A nanobody against an MmcQ/YjbR family protein

The target was an MmcQ/YjbR family DNA-binding protein from a Clostridiales bacterium. Its site comprised a helix near the amino terminus, a second helix from later in the chain, and neighboring strands and loops. All structures and changes in binding described here came from computation, not experiment.

Target sequence: MNPQEILDYCLTKPGAYLECPFGPEPICARVEGRIFAQVYPSRGWVTLKCEPVQGIIWREQYPQAVRHGYHCPLVQQPYNNTIHLDGMVENGLLLEMIRHSYNRALASLNRTARARVEKGDTAE

Starting nanobody: EVQLVESGGGLVQAGGSLRLFCAASGFSISGYSMAWLRQAPGKRREWVALIFSSGLAPYADSVKDRFTISRDNAKNTVSLQMNSLKPEDTAIYFCARLAGLTTRLWGQGTQVTVSS

Modelled complex:
């Protein structure tokens, strides 16, 4: 998958929208203000949230393509991976990683915000 | 000018099949991801299937293994083959073009009604 395909898939998630809060990249996918994907089109990278144990497993499975989150402070490194879009991570697994990140972003929302997403109300 | 037109909707019995078509005009679909969405009465519009320009096609869990999205870049069309239809699939189905931050284009929709 290329960067544009990742952005298109992110937009299929309930309440998802795109912003560029840090300049022309990363392009960030958000739900209720929470970032769940950071896409770097010029580099062919995506940074995704992960559960710490699952994040380790993916980095061990793909030690060159799945790395610690780009520009990630040390305390946040267990919760973020940067995936290089070099073809080593299969498309099916990459979709799973995006779903996983989205679900973690949902889990971080308060009850009211989460209910808005689940009922189809979306933040702008 | 730039337009998506859905067709092929209708009334079908549960367990039946239907094929939807989406004709694009005013642009070429070859450079875009294309999608089908649906909206049931009194419910929000939900994503059904996506097809990338590469041909890779993810699906919503509720339709996985029953629906198949395909594209014909030469005819400038997208289609949705719907098998093993259920009453819960009753909705207006919309074709959409995805294009990053600002440009979602969709058509007027085509009604699919699945009777029990």
């Amino acid at each position: 998958m290329n960067p544009q395909e990742i952005l298109d898939y992110c937009l299929t998630k309930p309440g998802a929208y795109l912003e560029c809060p840090f300049g022309p990249e990363p392009i960030c996918a958000r739900v209720e203000g929470r970032i769940f994907a950071q896409v770097y089109p010029s580099r062919g990278w995506v940074t995704l949230k992960c559960e710490p144990v699952q994040g380790i497993i993916w980095r061990e499975q793909y030690p060159q393509a799945v790395r610690h989150g780009y520009h990630c402070p040390l305390v946040q490194q267990p919760y973020n991976n940067t995936i290089h879009l070099d073809g080593m991570v299969e498309n099916g697994l990459l979709l799973e990683m995006i779903r996983h990140s989205y679900n973690r972003a949902l889990a971080s929302l308060n009850r009211t915000a989460r209910a808005r997403v689940e009922k189809g109300d979306t933040a702008e | 000018e730039v337009q998506l037109v859905e067709s092929g909707g209708g009334l079908v019995q549960a367990g039946g099949s239907l094929r939807l078509f989406c004709a694009a005009s005013g642009f070429s679909i070859s450079g875009y991801s294309m999608a089908w969405l649906r909206q049931a009465p009194g419910k929000r519009r939900e994503w059904v299937a996506l097809i990338f320009s590469s041909g890779l096609a993810p699906y919503a869990d509720s339709v996985k293994d029953r629906f198949t999205i395909s594209r014909d870049n030469a005819k400038n069309t997208v289609s949705l083959q719907m098998n093993s239809l259920k009453p819960e699939d009753t909705a207006i189905y919309f074709c959409a073009r995805l294009a990053g931050l600002t440009t979602r284009l969709w058509g007027q929709g085509t009604q699919v009604t699945v009777s029990s």

Both chains are numbered sequentially, without an antibody numbering scheme. The nanobody's Ser33, Trp47, Leu50, Phe52 and Leu98 lay along the target's first helix, which presented Glu5, Asp8, Tyr9 and Thr12. Its Leu56 and Pro58 reached the second helix, and its Leu101 met the strands. Each mutant was made from, and compared with, the best design so far, called the reference.

The substitutions S54Y and G100N together lowered computed binding. Ser54 in CDR2 had only brushed the target's Glu5, while Gly100 in CDR3 had lightly touched Gln4, Asp8, Leu11 and Leu18. The mutant could not be placed reliably, so its contacts were unknown, though either larger side chain may have crowded the helix.

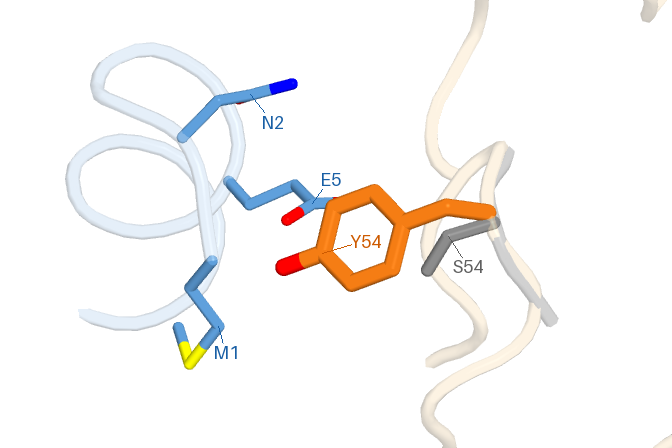
S54Y overlaid on the reference pose near Met1, Asn2 and Glu5, with the old side chain gray, the new one orange and target residues blue. Throughout, dashed lines are the polar contacts of just the one model drawn; the text counts only contacts that most of the models share.

P58N, in CDR2, gave a poorer predicted binder. The proline ring had rested against the target's Tyr9 and Leu95, and no dependable pose emerged without it. A polar amide probably suited these hydrophobic partners less well.

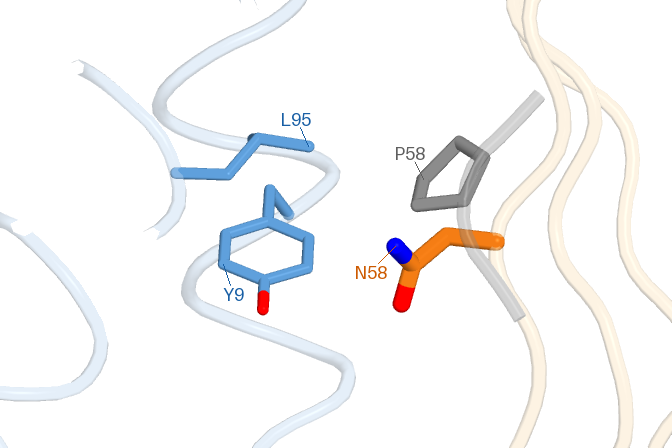
P58N beside the target's Tyr9 and Leu95.

With F52H and S54M, the modelled interaction became much weaker. Phe52 in CDR2 had packed against the target's Met1 and Glu5, and Ser54 had skirted Glu5. Histidine offered a smaller, more polar ring and methionine added bulk, but the uncertain pose left their roles unresolved.

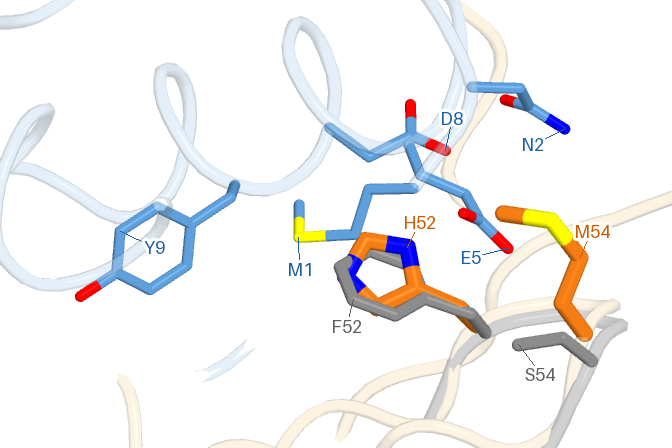
F52H and S54M overlaid on the reference pose near Met1, Glu5 and Asp8.

F52Y alone sent computed binding sharply down. Only a hydroxyl had been added to the ring that lay on the target's Met1 and Glu5, yet no convincing complex formed. The site may have lacked room or a hydrogen-bond partner for that group.

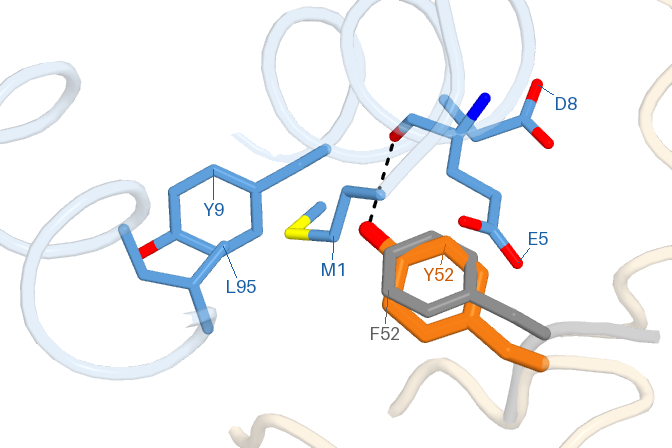
F52Y among the target's Met1, Glu5, Asp8 and Tyr9.

The CDR3 pair L98M and L101F produced a better predicted binder, which became the reference. Met98 packed on the target's Asp8 as leucine had. Phe101 kept the contacts with Leu18 and Ile27 and added Glu19 and Cys20. The broader ring plausibly covered this largely nonpolar patch more fully, although neither substitution was tested alone.

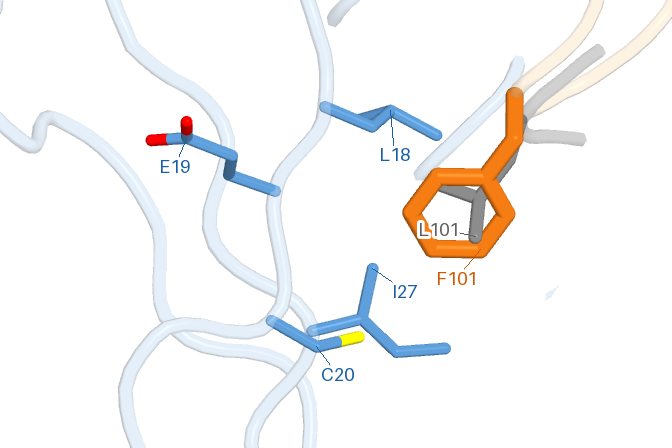
L101F against the target's Leu18, Glu19, Cys20 and Ile27.

Computed binding fell steeply with L50F and F101W. Leu50 in CDR2 had fitted against the target's Tyr9 and Thr12, and Phe101 against the patch around Leu18. Enlarging both may have prevented close approach, but there was no trustworthy pose to confirm this.

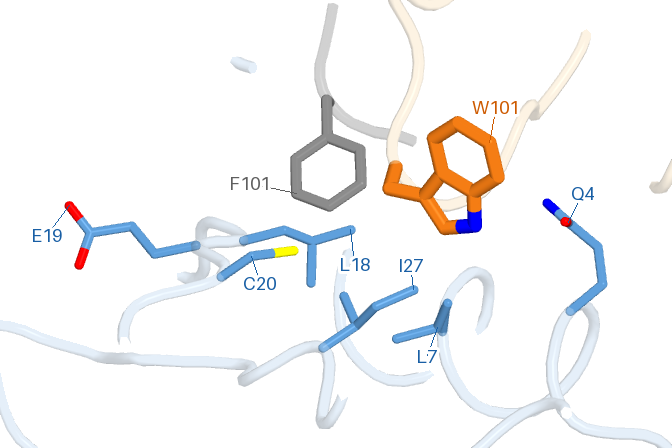
F101W near the target's Leu18, Cys20 and Ile27.

The mutant carrying F52N and G100F was a much poorer predicted binder. It removed the ring from the target's Met1 and Glu5 and introduced one where glycine had grazed Leu11 and Leu18. Its placement was uncertain, and either lost packing or crowding could have been responsible.

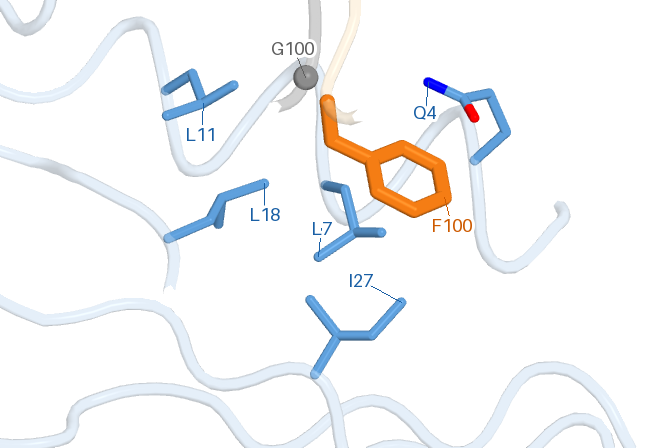
G100F near the target's Gln4, Leu11 and Leu18.

S33P with F101E greatly weakened the modelled interaction and left no settled pose. Ser33 in CDR1 had hydrogen-bonded to the target's Asp8, which proline could not do. Glutamate, meanwhile, put a charge where phenylalanine had covered Leu18 and Ile27, close to the like-charged Glu19.

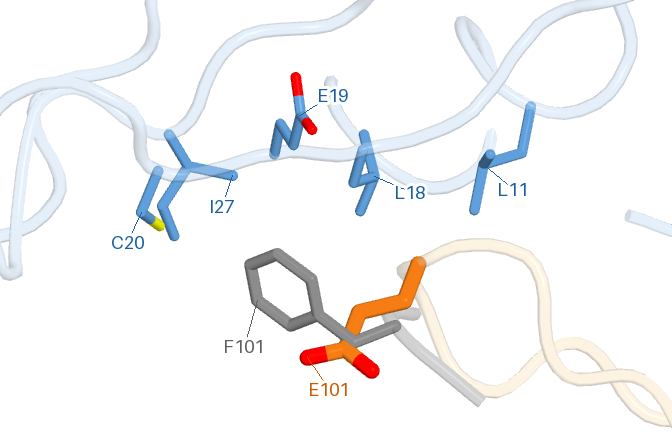
F101E overlaid on the reference pose near Leu18, Glu19 and Ile27.

Combining F52W and F101I drove computed binding far down. Trp52 kept the target's Met1 and Glu5, reached Leu95 and hydrogen-bonded to the Glu5 backbone, while the binder's Leu50 gained Asp8. Ile101, however, retained only Ile27, giving up Leu18, Glu19 and Cys20. That loss may have outweighed the gains, or the larger tryptophan may itself have fitted badly.

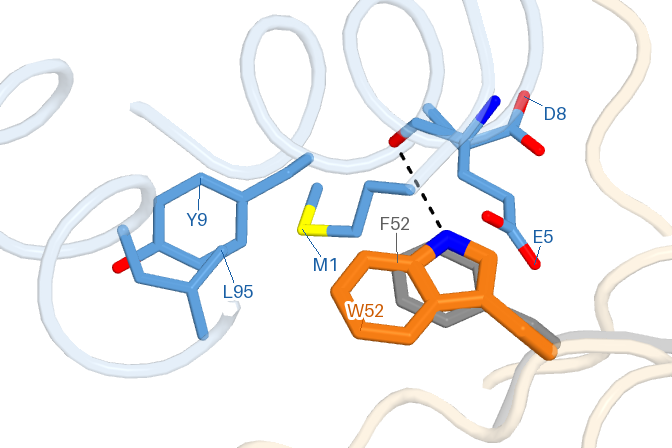
F52W among the target's Met1, Glu5 and Leu95.

L50E and L56S made a far poorer predicted binder, with no reliable pose. Leu50 had lain on the target's Tyr9 and Thr12, and Leu56, also in CDR2, on Met1 and Asn91. Both nonpolar contacts were exchanged for polar groups, and Glu50 may also have been repelled by the target's Asp8.

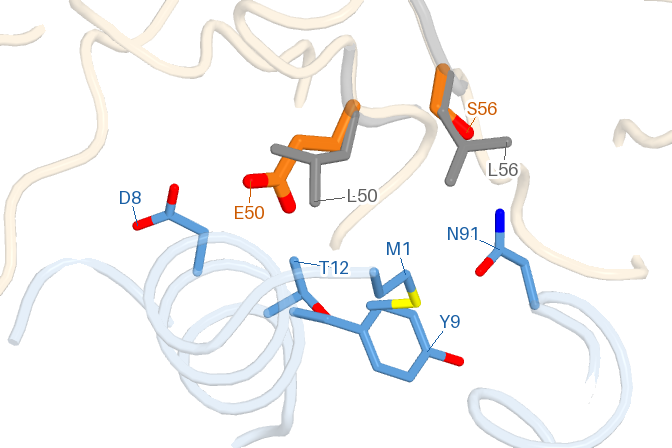
L50E and L56S overlaid on the reference pose near Met1, Tyr9, Thr12 and Asn91.

When F52H was made by itself, computed binding dropped sharply. The complex was again poorly defined, so this substitution sufficed without S54M. Imidazole apparently could not replace a nonpolar ring against the target's Met1 and the aliphatic part of Glu5.

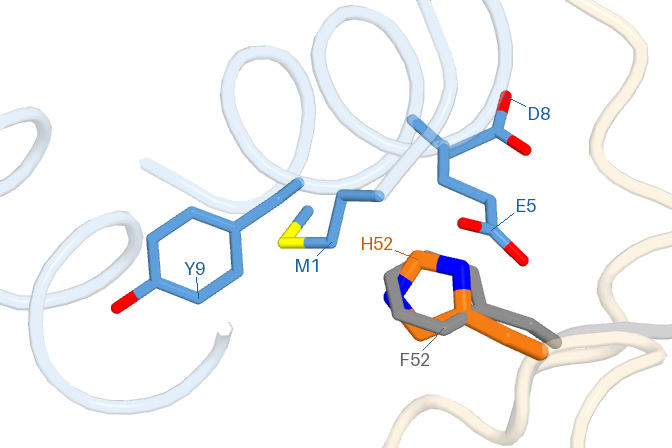
F52H beside the target's Met1, Glu5 and Tyr9.

The modelled interaction grew stronger with S53P and G100S, and this mutant became the reference. Ser100 hydrogen-bonded to the target's Gln4, where glycine had made only glancing contacts with Leu11 and Leu18. Pro53 just touched Glu5, whereas serine had made no lasting contact, and may have stiffened CDR2. The binder's Leu50 also gained packing on Asp8.

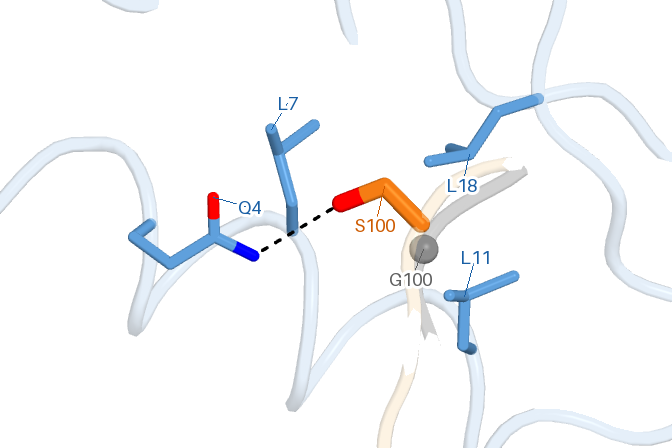
G100S near the target's Gln4, Leu11 and Leu18.

F52K yielded a much poorer predicted binder that could not be docked with confidence. Although the target's Glu5 and Asp8 offered opposite charges nearby, a flexible lysine seemingly could not make up for the flat ring's packing on Met1 and Glu5.

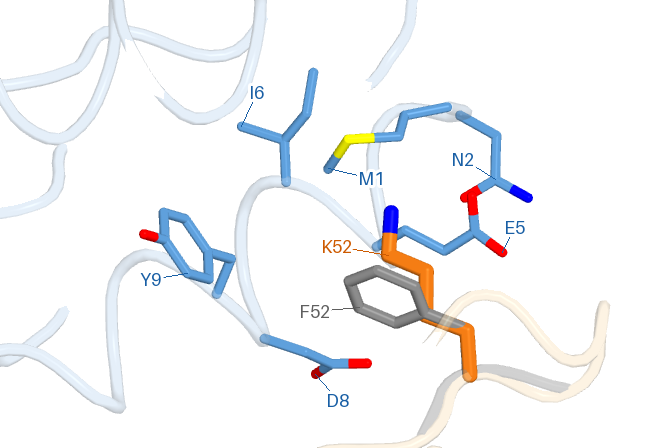
F52K overlaid on the reference pose near Met1, Glu5 and Asp8.

Computed binding went down with P53L and F101W. Leu53 brushed the target's Glu5 as proline had, and Trp101 covered the same Leu18, Glu19, Cys20 and Ile27 as phenylalanine. The contacts therefore did not explain the decline, though the larger side chains had won no new partners.

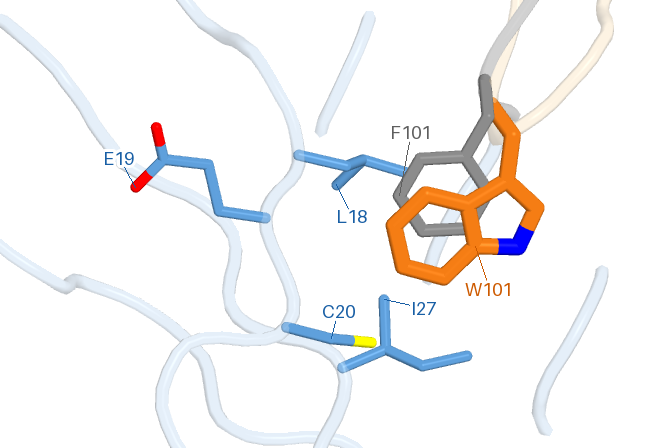
F101W against the target's Leu18, Glu19, Cys20 and Ile27.

S33M and R104Y left the modelled interaction far weaker and the pose unresolved. In the reference, Ser33 hydrogen-bonded to the target's Asp8, and Arg104 in CDR3 to the backbone of Leu11. Methionine lacked the hydroxyl and tyrosine the guanidinium, so both bonds were probably forfeited.

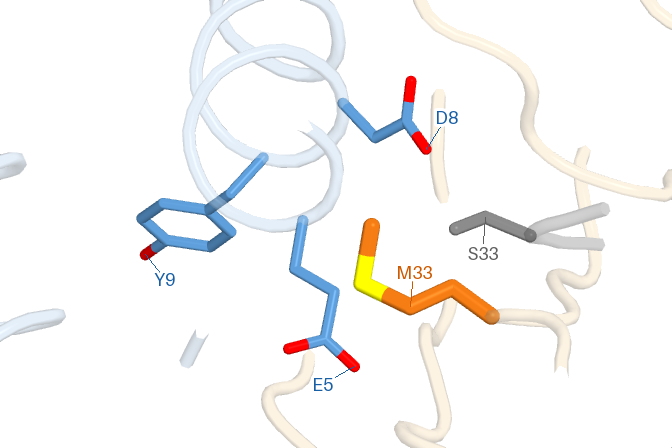
S33M beside the target's Glu5, Asp8 and Tyr9.

L56F with S100G left computed binding essentially unchanged, and the reference was kept. Phe56 added the target's Leu95 to Met1 and Asn91, and the binder's Pro58 also picked up Leu95. Gly100 lost the hydrogen bond to Gln4, however, and Leu50 slipped from Asp8. Gains and losses appeared to cancel.

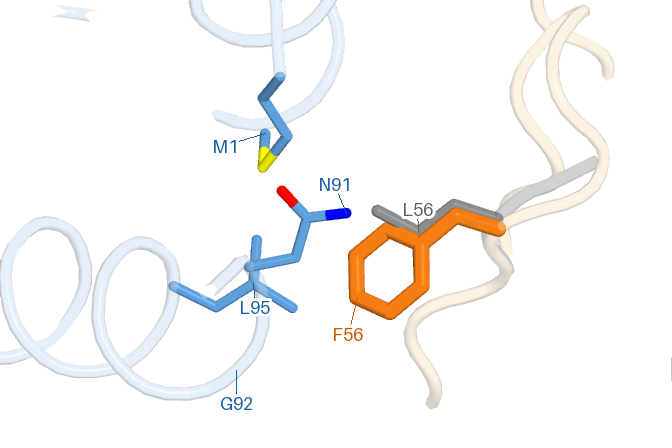
L56F near the target's Met1, Asn91 and Leu95.

L56F on its own raised computed binding and gave the new reference. Phe56 and Pro58 again gained the target's Leu95, suggesting that the ring spanned the surface from Met1 to the second helix better than leucine did. Since this mutant differed from the preceding one only in keeping Ser100, the comparison also favored serine over glycine there.

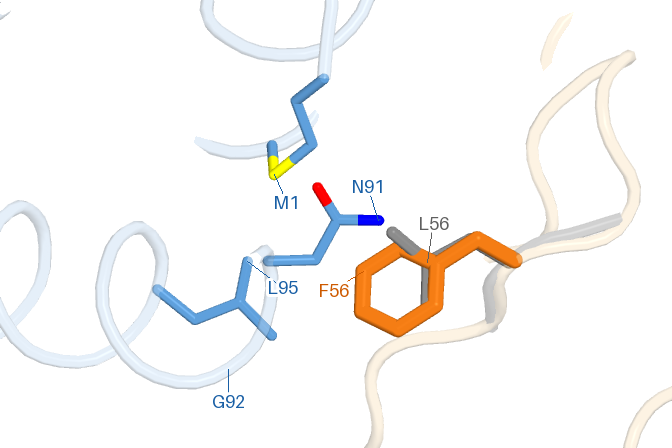
L56F against the target's Met1, Asn91, Gly92 and Leu95.

With S54L and F56S, the nanobody became a far poorer predicted binder. Ser54 had by then formed a hydrogen bond to the target's Glu5, and Phe56 covered Met1, Asn91 and Leu95. Neither replacement held a steady contact, presumably because leucine had no donor group and serine too little reach.

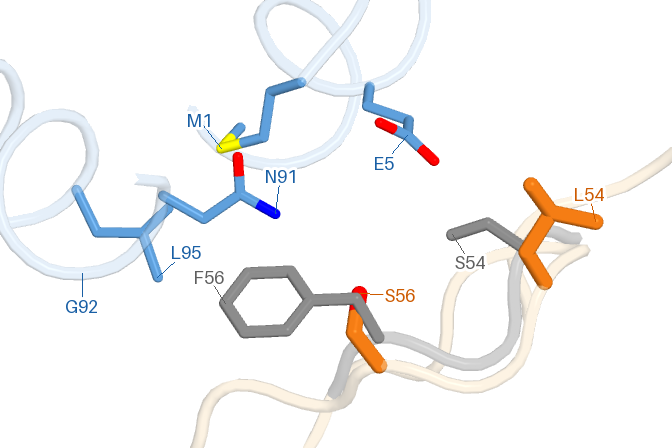
F56S and S54L near the target's Met1, Glu5, Asn91 and Leu95.

The modelled interaction weakened greatly with L50T and F52K, and no credible pose remained. Threonine was shorter and more polar than the leucine that had packed on the target's Asp8, Tyr9 and Thr12. Lysine in place of the ring on Met1 and Glu5 had already been very costly alone, so the share due to threonine was unknown.

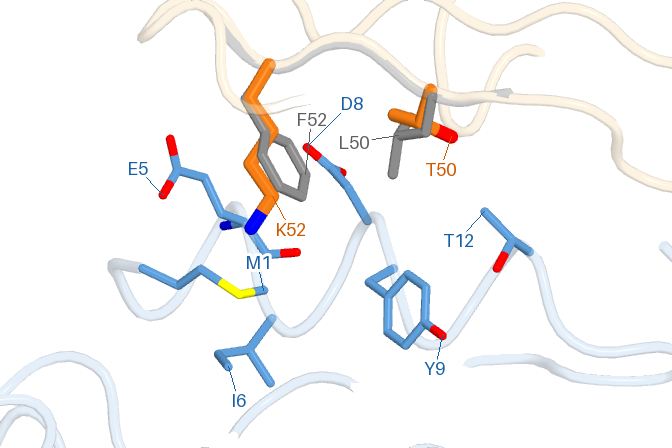
F52K and L50T overlaid on the reference pose near Met1, Glu5, Tyr9 and Thr12.

The best design carried S53P, L56F, L98M, G100S and L101F. It was a far better predicted binder than the starting nanobody, and its interface was modelled with confidence.

Final nanobody: EVQLVESGGGLVQAGGSLRLFCAASGFSISGYSMAWLRQAPGKRREWVALIFPSGFAPYADSVKDRFTISRDNAKNTVSLQMNSLKPEDTAIYFCARMASFTTRLWGQGTQVTVSS

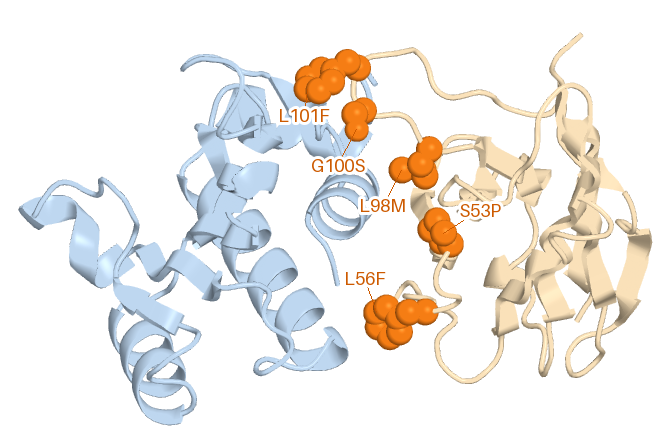
The final complex, with the target pale blue, the binder pale orange and side chains that differ from the start as orange spheres.

For this target, the predictions favored nonpolar packing accompanied by small hydrogen-bonding side chains. On the binder, phenylalanine was preferred at position 52 against the target's Met1 and Glu5, at 56 against Met1, Asn91 and Leu95, and, on evidence from paired substitutions, at 101 against Leu18, Cys20 and Ile27. The binder's Trp47, Leu50, Pro58 and Met98 completed the packing along the helices, with Pro53 at the edge. Serines at 33, 54 and 100 bonded to the target's Asp8, Glu5 and Gln4, respectively, and Arg104 to the Leu11 backbone.

The predictions argued most clearly against replacing the binder's Phe52, even with tyrosine, and against asparagine at 58. Less directly, since these substitutions came in pairs, they disfavored bulk at 33, 54 and 100, polar or charged groups at 50, 56 and 101, and rings larger than the side chains already fitted at 50 and 101.